The target is a DUF4829 domain-containing protein from Flavobacterium.

Target sequence: MNAIQIIQKVKITLIVLFLTASYTNTRKKDNLITLKKFDQKHIKEEEKLSTTDSIKKSFLDTLNTKESPVQIILSKLSNTEYSDHKDIQLIYKNVSTKKIKAIKFEWYCENVFEKPASGRNFFIKGKSGGISNILLKPKETRSQVWEDFSTDADKIIKARVYFVMFSNGTKWELNK

Starting minibinder: SDEEEAAIKQALFEYLKEILRENPDLGYVLDERVTPSDLSVEELQRIIAEVLEDVRRFRRRRRQ

In silico complex, binder last:
């Protein structure tokens, strides 16, 4: 291990130690929005267009999200000890130069049998979603949790952004 | 320097991937389009700290 590698490892260790001492995750639970209230127009349009496997394929096609003003960094589907319900967490970044005031997310999940997850929070074949109403400044990264999401989901396959409202009143849409 | 910053980002990004690989039960999925250059050093540090805190909470609960 040469001197440059040693210096880099020491810097990383110190950075990690410092962060674990001072960093706190912002547990933002602004709106626990049930699927019944989530964007009914969008859900109805997707049902009209869906075919047997087209939903999963559309999530795996990353070309559609290339121009998104929000980049999803990490997705998490986590178990809790106290319940069979799982939570969804996203870590995401405003990669645009504009302030964002609202974001609509959607995600595709599968159960332990690798079939589309089901339950009251899934409105189409493995698909669900969530909303952020918190201002997101240009280049800002945020973590957000939607609790009590599902008992059937085992894996989150992919999450994506399908709608962004900027503070200046303009918008971006995935299928626009 | 920009070269040093890029090396730090790369090292932090590889460390994050290693933590996630070693802790699959936490349920994290790193988006495949993310690169070290997409994030600042500070952002990578914050993400790693959050993931490490989840690892500690997960291990603590299993011991109880």
């Amino acid at each position: 291990m040469n001197a440059i590698q040693i210096i880099q490892k020491v810097k990383i260790t110190l950075i990690v130690l410092f962060l674990t001492a001072s960093y706190t995750n912002t547990r933002k639970k602004d709106n626990l929005i049930t699927l019944k209230k989530f964007d009914q127009k969008h859900i109805k349009e997707e049902e009209k267009l869906s075919t047997t496997d087209s939903i999963k394929k559309s999530f795996l096609d990353t070309l559609n999200t290339k121009e998104s003003p929000v980049q999803i960094i990490l997705s998490k589907l986590s178990n809790t000890e106290y319940s069979d319900h799982k939570d969804i967490q996203l870590i995401y970044k405003n990669v645009s130069t504009k302030k964002i005031k609202a974001i609509k997310f959607e995600w595709y999940c599968e159960n332990v049998f690798e079939k589309p997850a089901s339950g009251r929070n899934f409105f189409i074949k493995g698909k669900s979603g969530g909303i952020s109403n918190i201002l997101l400044k240009p280049k800002e990264t945020r973590s957000q949790v939607w609790e009590d999401f599902s008992t059937d989901a085992d894996k989150i396959i992919k999450a994506r952004v399908y709608f962004v409202m900027f503070s200046n009143g303009t918008k971006w849409e995935l299928n626009k | 320097s920009d070269e040093e910053e890029a090396a730090i980002k790369q090292a932090l990004f590889e460390y994050l991937k290693e933590i996630l690989r070693e802790n699959p039960d936490l349920g994290y999925v790193l988006d495949e389009r993310v690169t070290p250059s997409d994030l600042s050093v500070e952002e990578l540090q914050r993400i790693i700290a959050e993931v490490l805190e989840d690892v500690r909470r997960f291990r603590r609960r299993r011991r109880q």

All the structures and binding outcomes here are computational predictions, and none has been measured.

## Variant 1

Problem: How does the starting binder fare with histidine in place of Arg33 and asparagine in place of Arg56?

Solution: It ranks about the same, so the start remains the reference, the design to beat. In the binder's loop, His33 still touches the target's Thr62 and Lys66 and hydrogen-bonds to Thr62, but loses arginine's bond to Thr65. Position 56, in the second helix, makes no lasting contact either way.

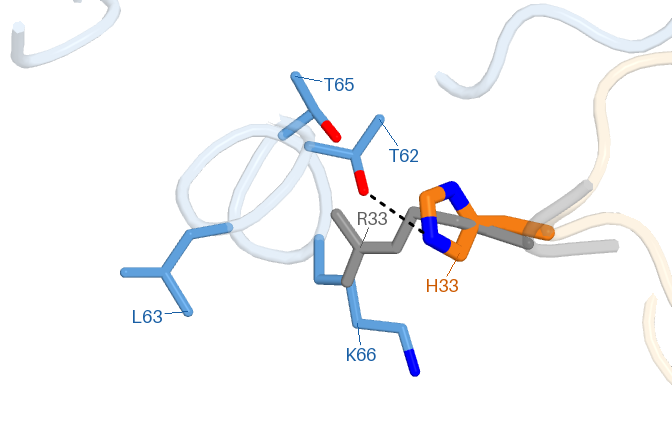
Histidine in place of Arg33 near the target's Thr62, Thr65 and Lys66, with the old side chain gray, the new one orange and target residues blue. In every panel, a dashed line is a polar contact in that particular model; the text follows the consensus of the predictions, so the two can differ.

## Variant 2

Problem: What follows from serine in place of Asp31, glutamate in place of Arg33 and glutamate in place of Arg57?

Solution: This variant is predicted to bind better and becomes the reference. In the loop, Ser31 adds hydrogen bonds to the backbone of the target's Ile72 and Ile73, while Glu33 takes over Asp31's salt bridge to the target's Lys158. In the second helix, losing Arg57 removes a positive charge beside the target's Arg27, which now pairs with the binder's Asp54. Any of these could help.

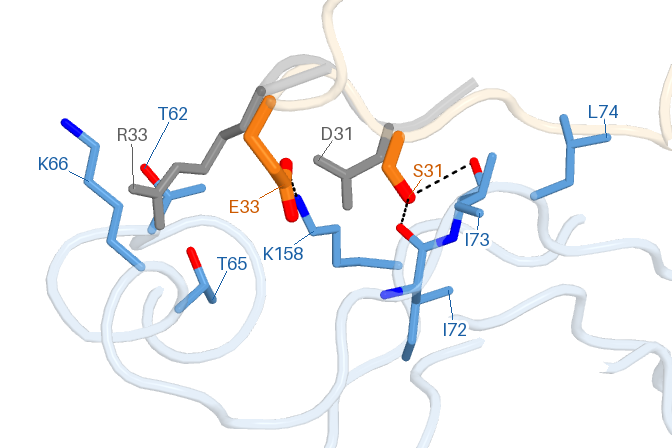
Serine in place of Asp31 and glutamate in place of Arg33, with the target's Thr62, Ile72, Ile73 and Lys158.

## Variant 3

Problem: Does isoleucine in place of Leu30, on the binder's strand, make a difference?

Solution: It ranks worse. Leucine rests against the target's Ile73 and Leu74, whereas isoleucine reaches only Leu74, and the binder's Ser31 loses a hydrogen bond to the Ile73 backbone. Branching closer to the main chain probably fits this spot less well.

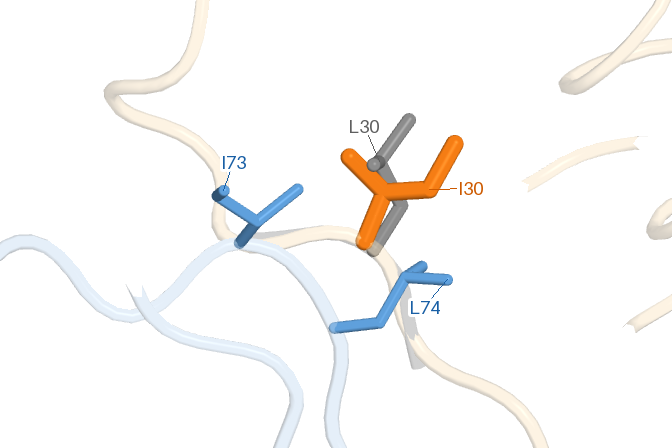
Isoleucine in place of Leu30 beside the target's Ile73 and Leu74.

## Variant 4

Problem: What happens with methionine in place of Val29 and lysine in place of Glu50?

Solution: Predicted binding is worse. Met29 keeps the strand's backbone bond to the target's Ser75. In the second helix, Glu50 pairs with the target's Arg27 and hydrogen-bonds to its Gln89 and Ser143, but lysine only grazes the surface. The binder shifts and its Asp54 loses Arg27 too. Charge reversal is a plausible cause, though untested alone.

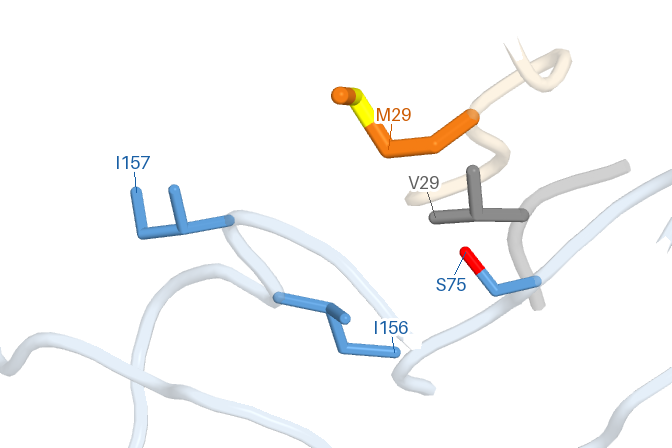
Methionine in place of Val29 near the target's Ser75, Ile156 and Ile157.

## Variant 5

Problem: How does the strand respond to glutamine in place of Tyr28 and arginine in place of Leu30?

Solution: The variant ranks far worse, and the model cannot place it reliably. In the reference, Tyr28 lies against the target's Leu74 and Lys76, and Leu30 against its Ile73 and Leu74. Polar replacements presumably suit this largely hydrophobic patch poorly.

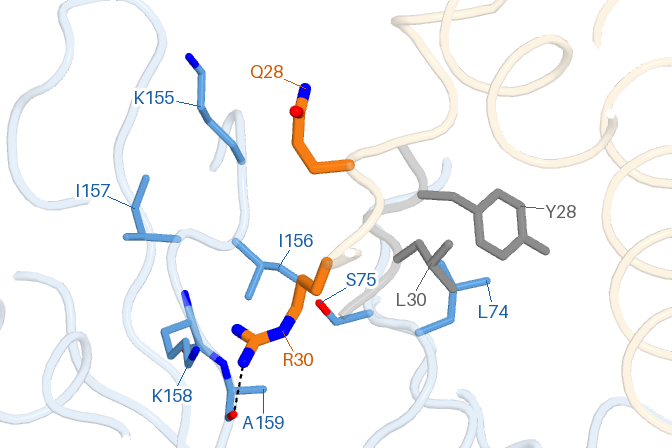
Glutamine in place of Tyr28 and arginine in place of Leu30, with the target's Leu74, Ser75 and Lys155 to Ala159.

## Variant 6

Problem: What is the effect of isoleucine in place of Leu39, in the binder's loop?

Solution: The design is predicted to bind worse. Both side chains touch the target's Ile73, but the binder's neighboring Asp38 loses its hydrogen bond and packing with the target's Gln71. The new shape may disturb the loop, at a cost that added contacts from the binder's Ser31 and Glu33 do not repay.

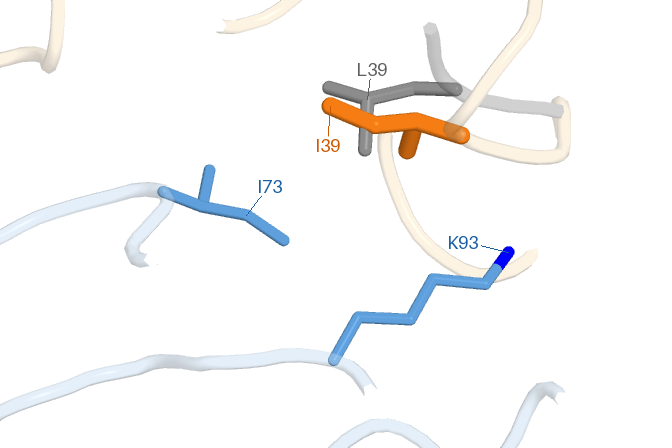
Isoleucine in place of Leu39 near the target's Ile73 and Lys93.

## Variant 7

Problem: Consider leucine in place of Glu43 and serine in place of Glu50, both in the second helix. What results?

Solution: The ranking is far worse. Leu43 touches the target's Thr141 but cannot reproduce glutamate's hydrogen bond there or its salt bridge to the target's Lys93. Ser50 loses hold of the target's Arg27, Gln89 and Ser143. The binder shifts, probably because both polar anchors go at once.

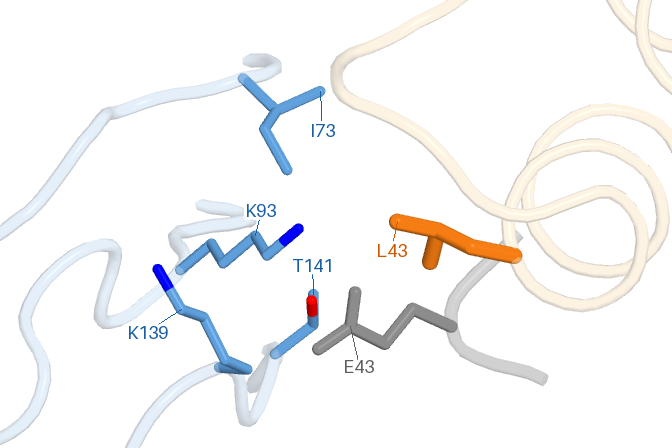
Leucine in place of Glu43 with the target's Ile73, Lys93, Lys139 and Thr141.

## Variant 8

Problem: What comes of threonine in place of Tyr28, valine in place of Glu50 and alanine in place of Val51?

Solution: This combination ranks far worse. Thr28 still meets the target's Leu74 and Lys76, but Val50 trades glutamate's polar bonds for contact with the target's Ile91. Ala51 gives up a faint touch on Leu74, which the binder's Leu30 also leaves. Thinner packing and lost polar bonds may both contribute.

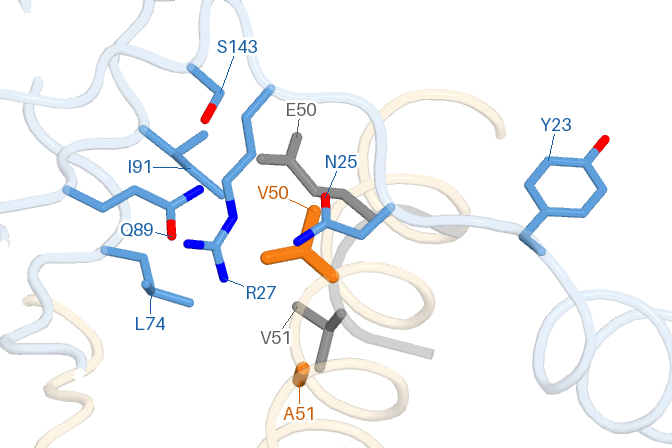
Valine in place of Glu50 and alanine in place of Val51, with the target's Arg27, Leu74, Gln89, Ile91 and Ser143.

## Variant 9

Problem: How does the binder do with proline in place of Glu32 and serine in place of Ala49?

Solution: It ranks better, and both edits carry into the new reference. Neither old residue holds a lasting contact. Now Pro32, in the loop, leans on the target's Lys158, and Ser49, in the second helix, touches the target's Tyr23 and hydrogen-bonds to its backbone. The binder shifts, and its Arg46 also meets Tyr23. Proline may stiffen the loop as well, but either edit could explain the gain.

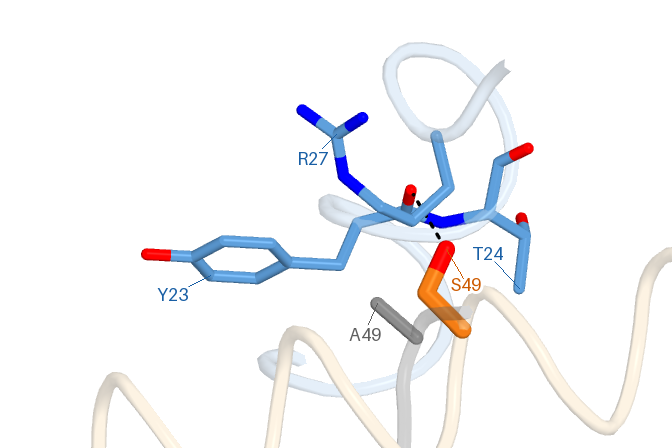
Serine in place of Ala49 near the target's Tyr23, Thr24 and Arg27.

## Variant 10

Problem: In the first helix, what do tryptophan in place of Glu4 and valine in place of Ile8 do?

Solution: The ranking hardly moves, and the reference stands. Trp4 gains contact with the target's Ile12, where glutamate merely brushes its Lys11. The smaller Val8 loses the target's Ile15 and only skims its Val16. These changes may cancel, or this region may matter little.

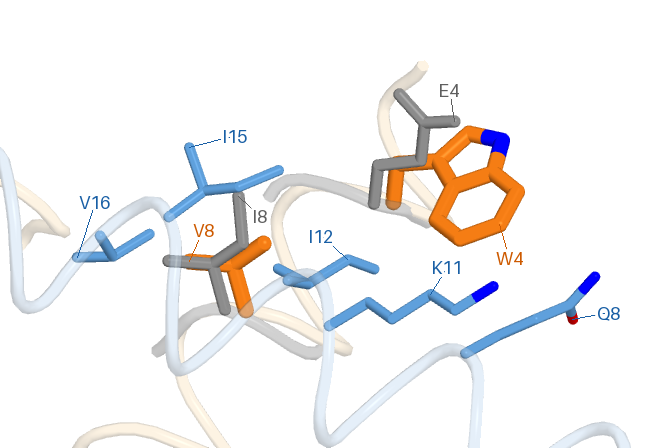
Tryptophan in place of Glu4 and valine in place of Ile8, with the target's Lys11, Ile12, Ile15 and Val16.

## Variant 11

Problem: What does asparagine in place of Val29 do on the binder's strand?

Solution: It is predicted to bind worse. The backbone bond to the target's Ser75 survives and asparagine adds a bond to the backbone of the target's Ile156, while the binder's Asp38 loses packing against the target's Gln71. The contacts give no clear explanation, though valine's preference for strands may matter.

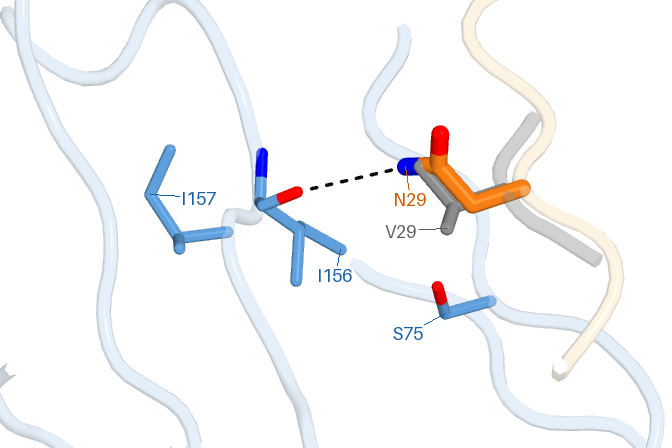
Asparagine in place of Val29 beside the target's Ser75, Ile156 and Ile157.

## Variant 12

Problem: What about threonine in place of Val29, glutamate in place of Asp38 and alanine in place of Val51?

Solution: Together they rank far worse. Thr29 bonds to the target's backbone as asparagine does. Glu38 keeps the hydrogen bonds to the target's Gln71 and Lys93 but no longer nestles against Gln71, and Ala51 drops away from the target's Leu74. The binder's Ile47 loses the target's Ile73, and its Glu50 loses Ser143, suggesting a loosening that no single edit can be blamed for.

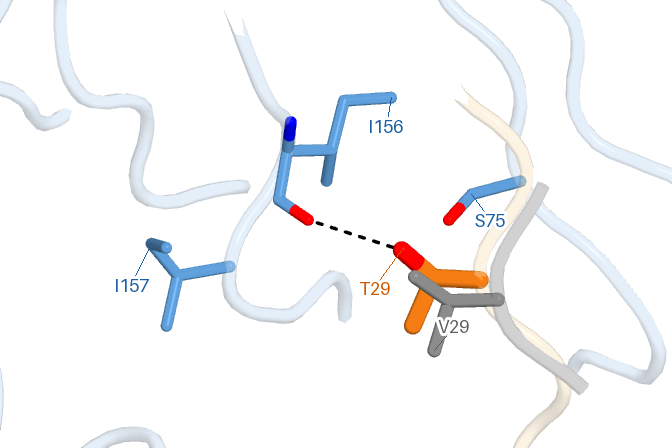
Threonine in place of Val29 beside the target's Ser75, Ile156 and Ile157.

## Variant 13

Problem: How do the helices take phenylalanine in place of each of Leu12, Ser49 and Leu52?

Solution: The result ranks worse. The binder's Phe12 moves from the target's Val16 to its Val10 and Leu14, Phe49 swaps the target's Tyr23 for its Phe18, and position 52 remains out of contact. The binder's Gln45 and Arg46 lose the target's Leu19 and Tyr23, respectively. The added bulk may displace this stretch of the target.

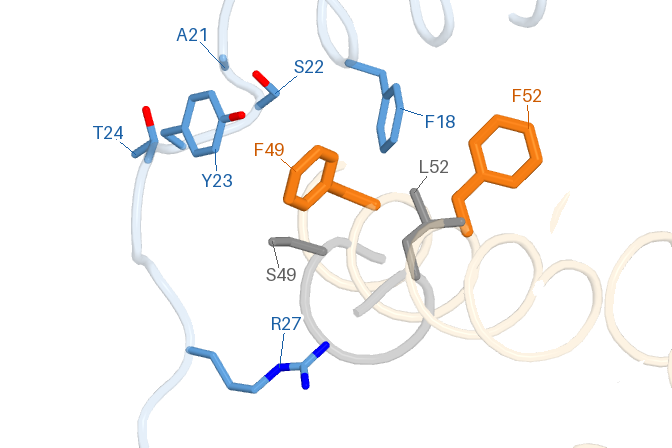
Phenylalanine in place of Ser49 and Leu52, near the target's Phe18, Tyr23 and Arg27.

## Variant 14

Problem: What changes with tryptophan in place of Glu50 alone?

Solution: The model predicts worse binding. The ring covers the target's Arg27, Ile91 and Ser143, but glutamate's hydrogen bonds to the target's Gln89 and Ser143 disappear. Together with the lysine, serine and valine variants, this suggests the site favors a long, acidic hydrogen-bond acceptor.

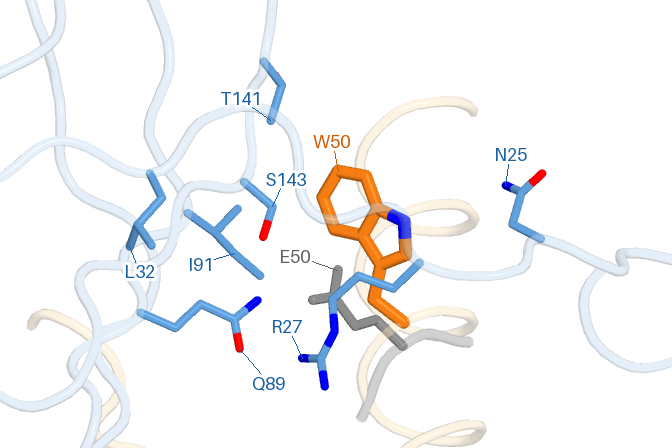
Tryptophan in place of Glu50 among the target's Arg27, Gln89, Ile91 and Ser143.

## Variant 15

Problem: Where do methionine in place of Leu30 and lysine in place of Glu42 leave the design?

Solution: It ranks worse than the reference. Like isoleucine, Met30 keeps the target's Leu74 but misses its Ile73, and the binder's Ser31 again loses a bond there. Lys42, in the second helix, gives up a marginal contact with the target's Tyr23, and the binder's Glu57 nears the target's like-charged Glu81. The repeated pattern points toward position 30, although lysine may contribute.

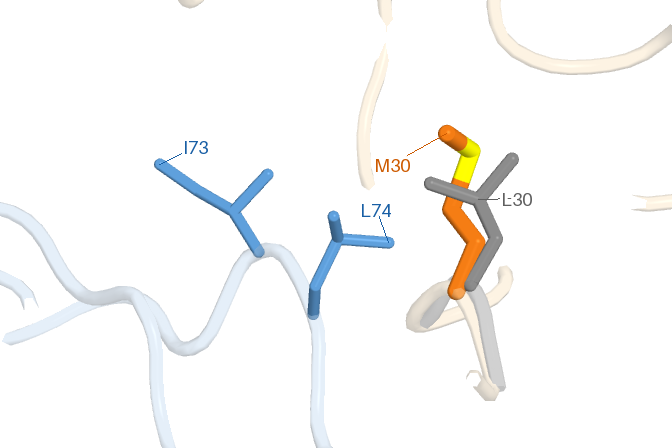
Methionine in place of Leu30 beside the target's Ile73 and Leu74.

## Variant 16

Problem: What follows from tryptophan in place of Leu44, in the second helix?

Solution: This variant is predicted to bind better and becomes the reference. Leucine makes no lasting contact, while the larger ring reaches the target's Ile73. The binder's Ile47 gives up Ile73 and its Val34 leaves the target's Gln71, but its Leu39 gains the target's Lys93. Tryptophan probably covers the hydrophobic Ile73 more fully.

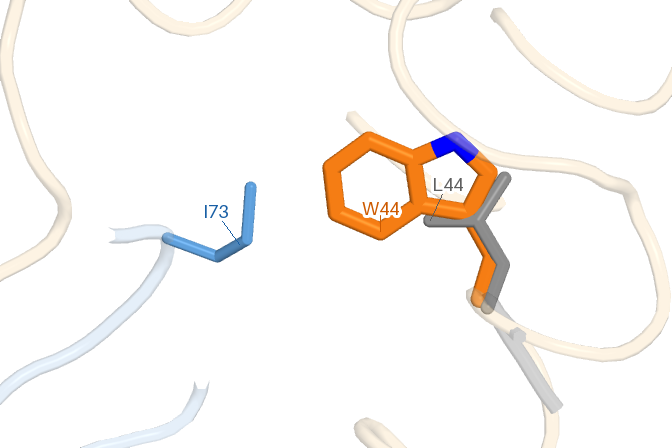
Tryptophan in place of Leu44 next to the target's Ile73.

## Variant 17

Problem: What is the outcome of glycine in place of Glu4, glycine in place of Ser31 and tryptophan in place of Arg61?

Solution: The variant ranks far worse. Gly31 keeps the backbone pairing with the target's Ile73 but lacks serine's hydroxyl bonds to Ile72 and Ile73. Position 4 stays clear of the target, and Trp61 touches the target's Glu81 as arginine does. The binder's Glu50 also loses the target's Ser143. Lost bonds and glycine's flexibility are both plausible causes.

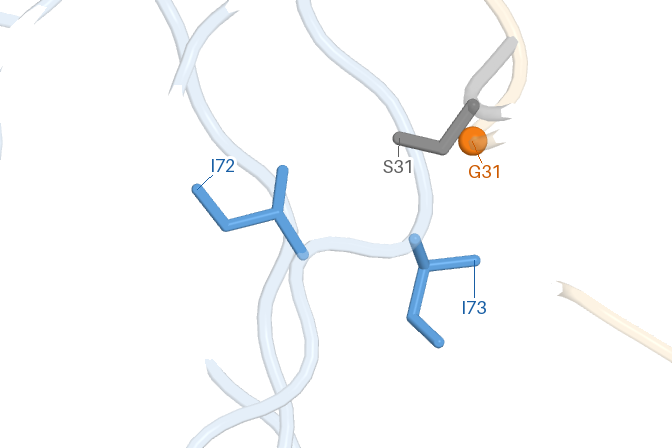
Glycine in place of Ser31 beside the target's Ile72 and Ile73.

## Variant 18

Problem: What happens with glutamine in place of Glu4, isoleucine in place of Gly27 and tyrosine in place of Glu43?

Solution: The ranking is far worse, and no trustworthy binding arrangement emerges. In the reference, Glu4 is out of contact, Gly27 pairs its backbone with the target's Leu77, and Glu43 forms a salt bridge with the target's Lys93. Isoleucine may strain a loop shape that glycine allows, and tyrosine cannot supply the charge.

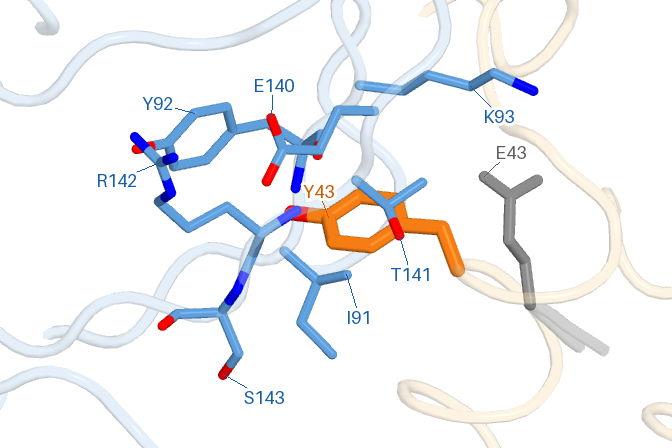
Tyrosine in place of Glu43, overlaid on the earlier design's pose, near the target's Ile91, Lys93 and Thr141.

## What this target wants

Variant 16 is the best design, ranking far better than the start with a confidently predicted interface. It carries the edits Ser31, Pro32, Glu33, Trp44, Ser49 and Glu57.

Final sequence: SDEEEAAIKQALFEYLKEILRENPDLGYVLSPEVTPSDLSVEEWQRIISEVLEDVREFRRRRRQ

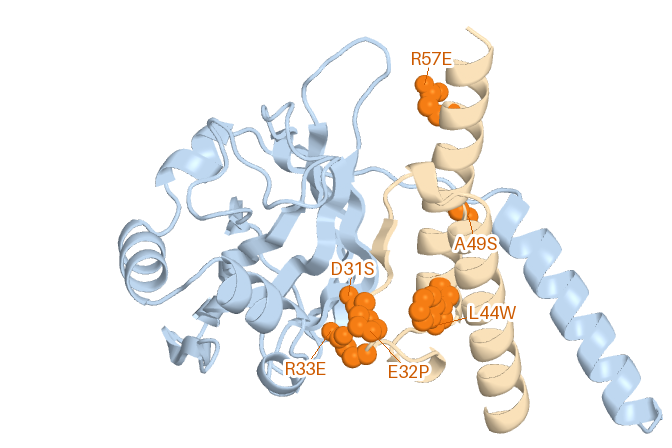
The final complex, with the target pale blue, the binder pale orange and side chains that differ from the start as orange spheres.

The predictions favor a binder that pairs its backbone with the target's Ile73, Ser75 and Leu77 through positions 31, 29 and 27, best held here by serine, valine and glycine. Over the target's Ile73 and Leu74 they favor well-fitted hydrophobic side chains: Tyr28, Leu30, Leu39 and a large ring at 44.

Around this patch, they favor acidic binder residues: Asp38 by the target's Gln71, Glu43 by its Lys93, Glu50 by its Arg27, Gln89 and Ser143, and Asp54 by its Arg27 and Lys76. Pro32 and Ser49 are favored as a pair, though Ser49, like Glu33, shows no lasting contact in the final model.

The predictions disfavor reshaping Leu30 or Leu39, making position 29 polar, removing the acids at 43 and 50, and probably placing positive charge near the target's Arg27. An added contact is no gain in itself, especially when neighboring contacts are lost.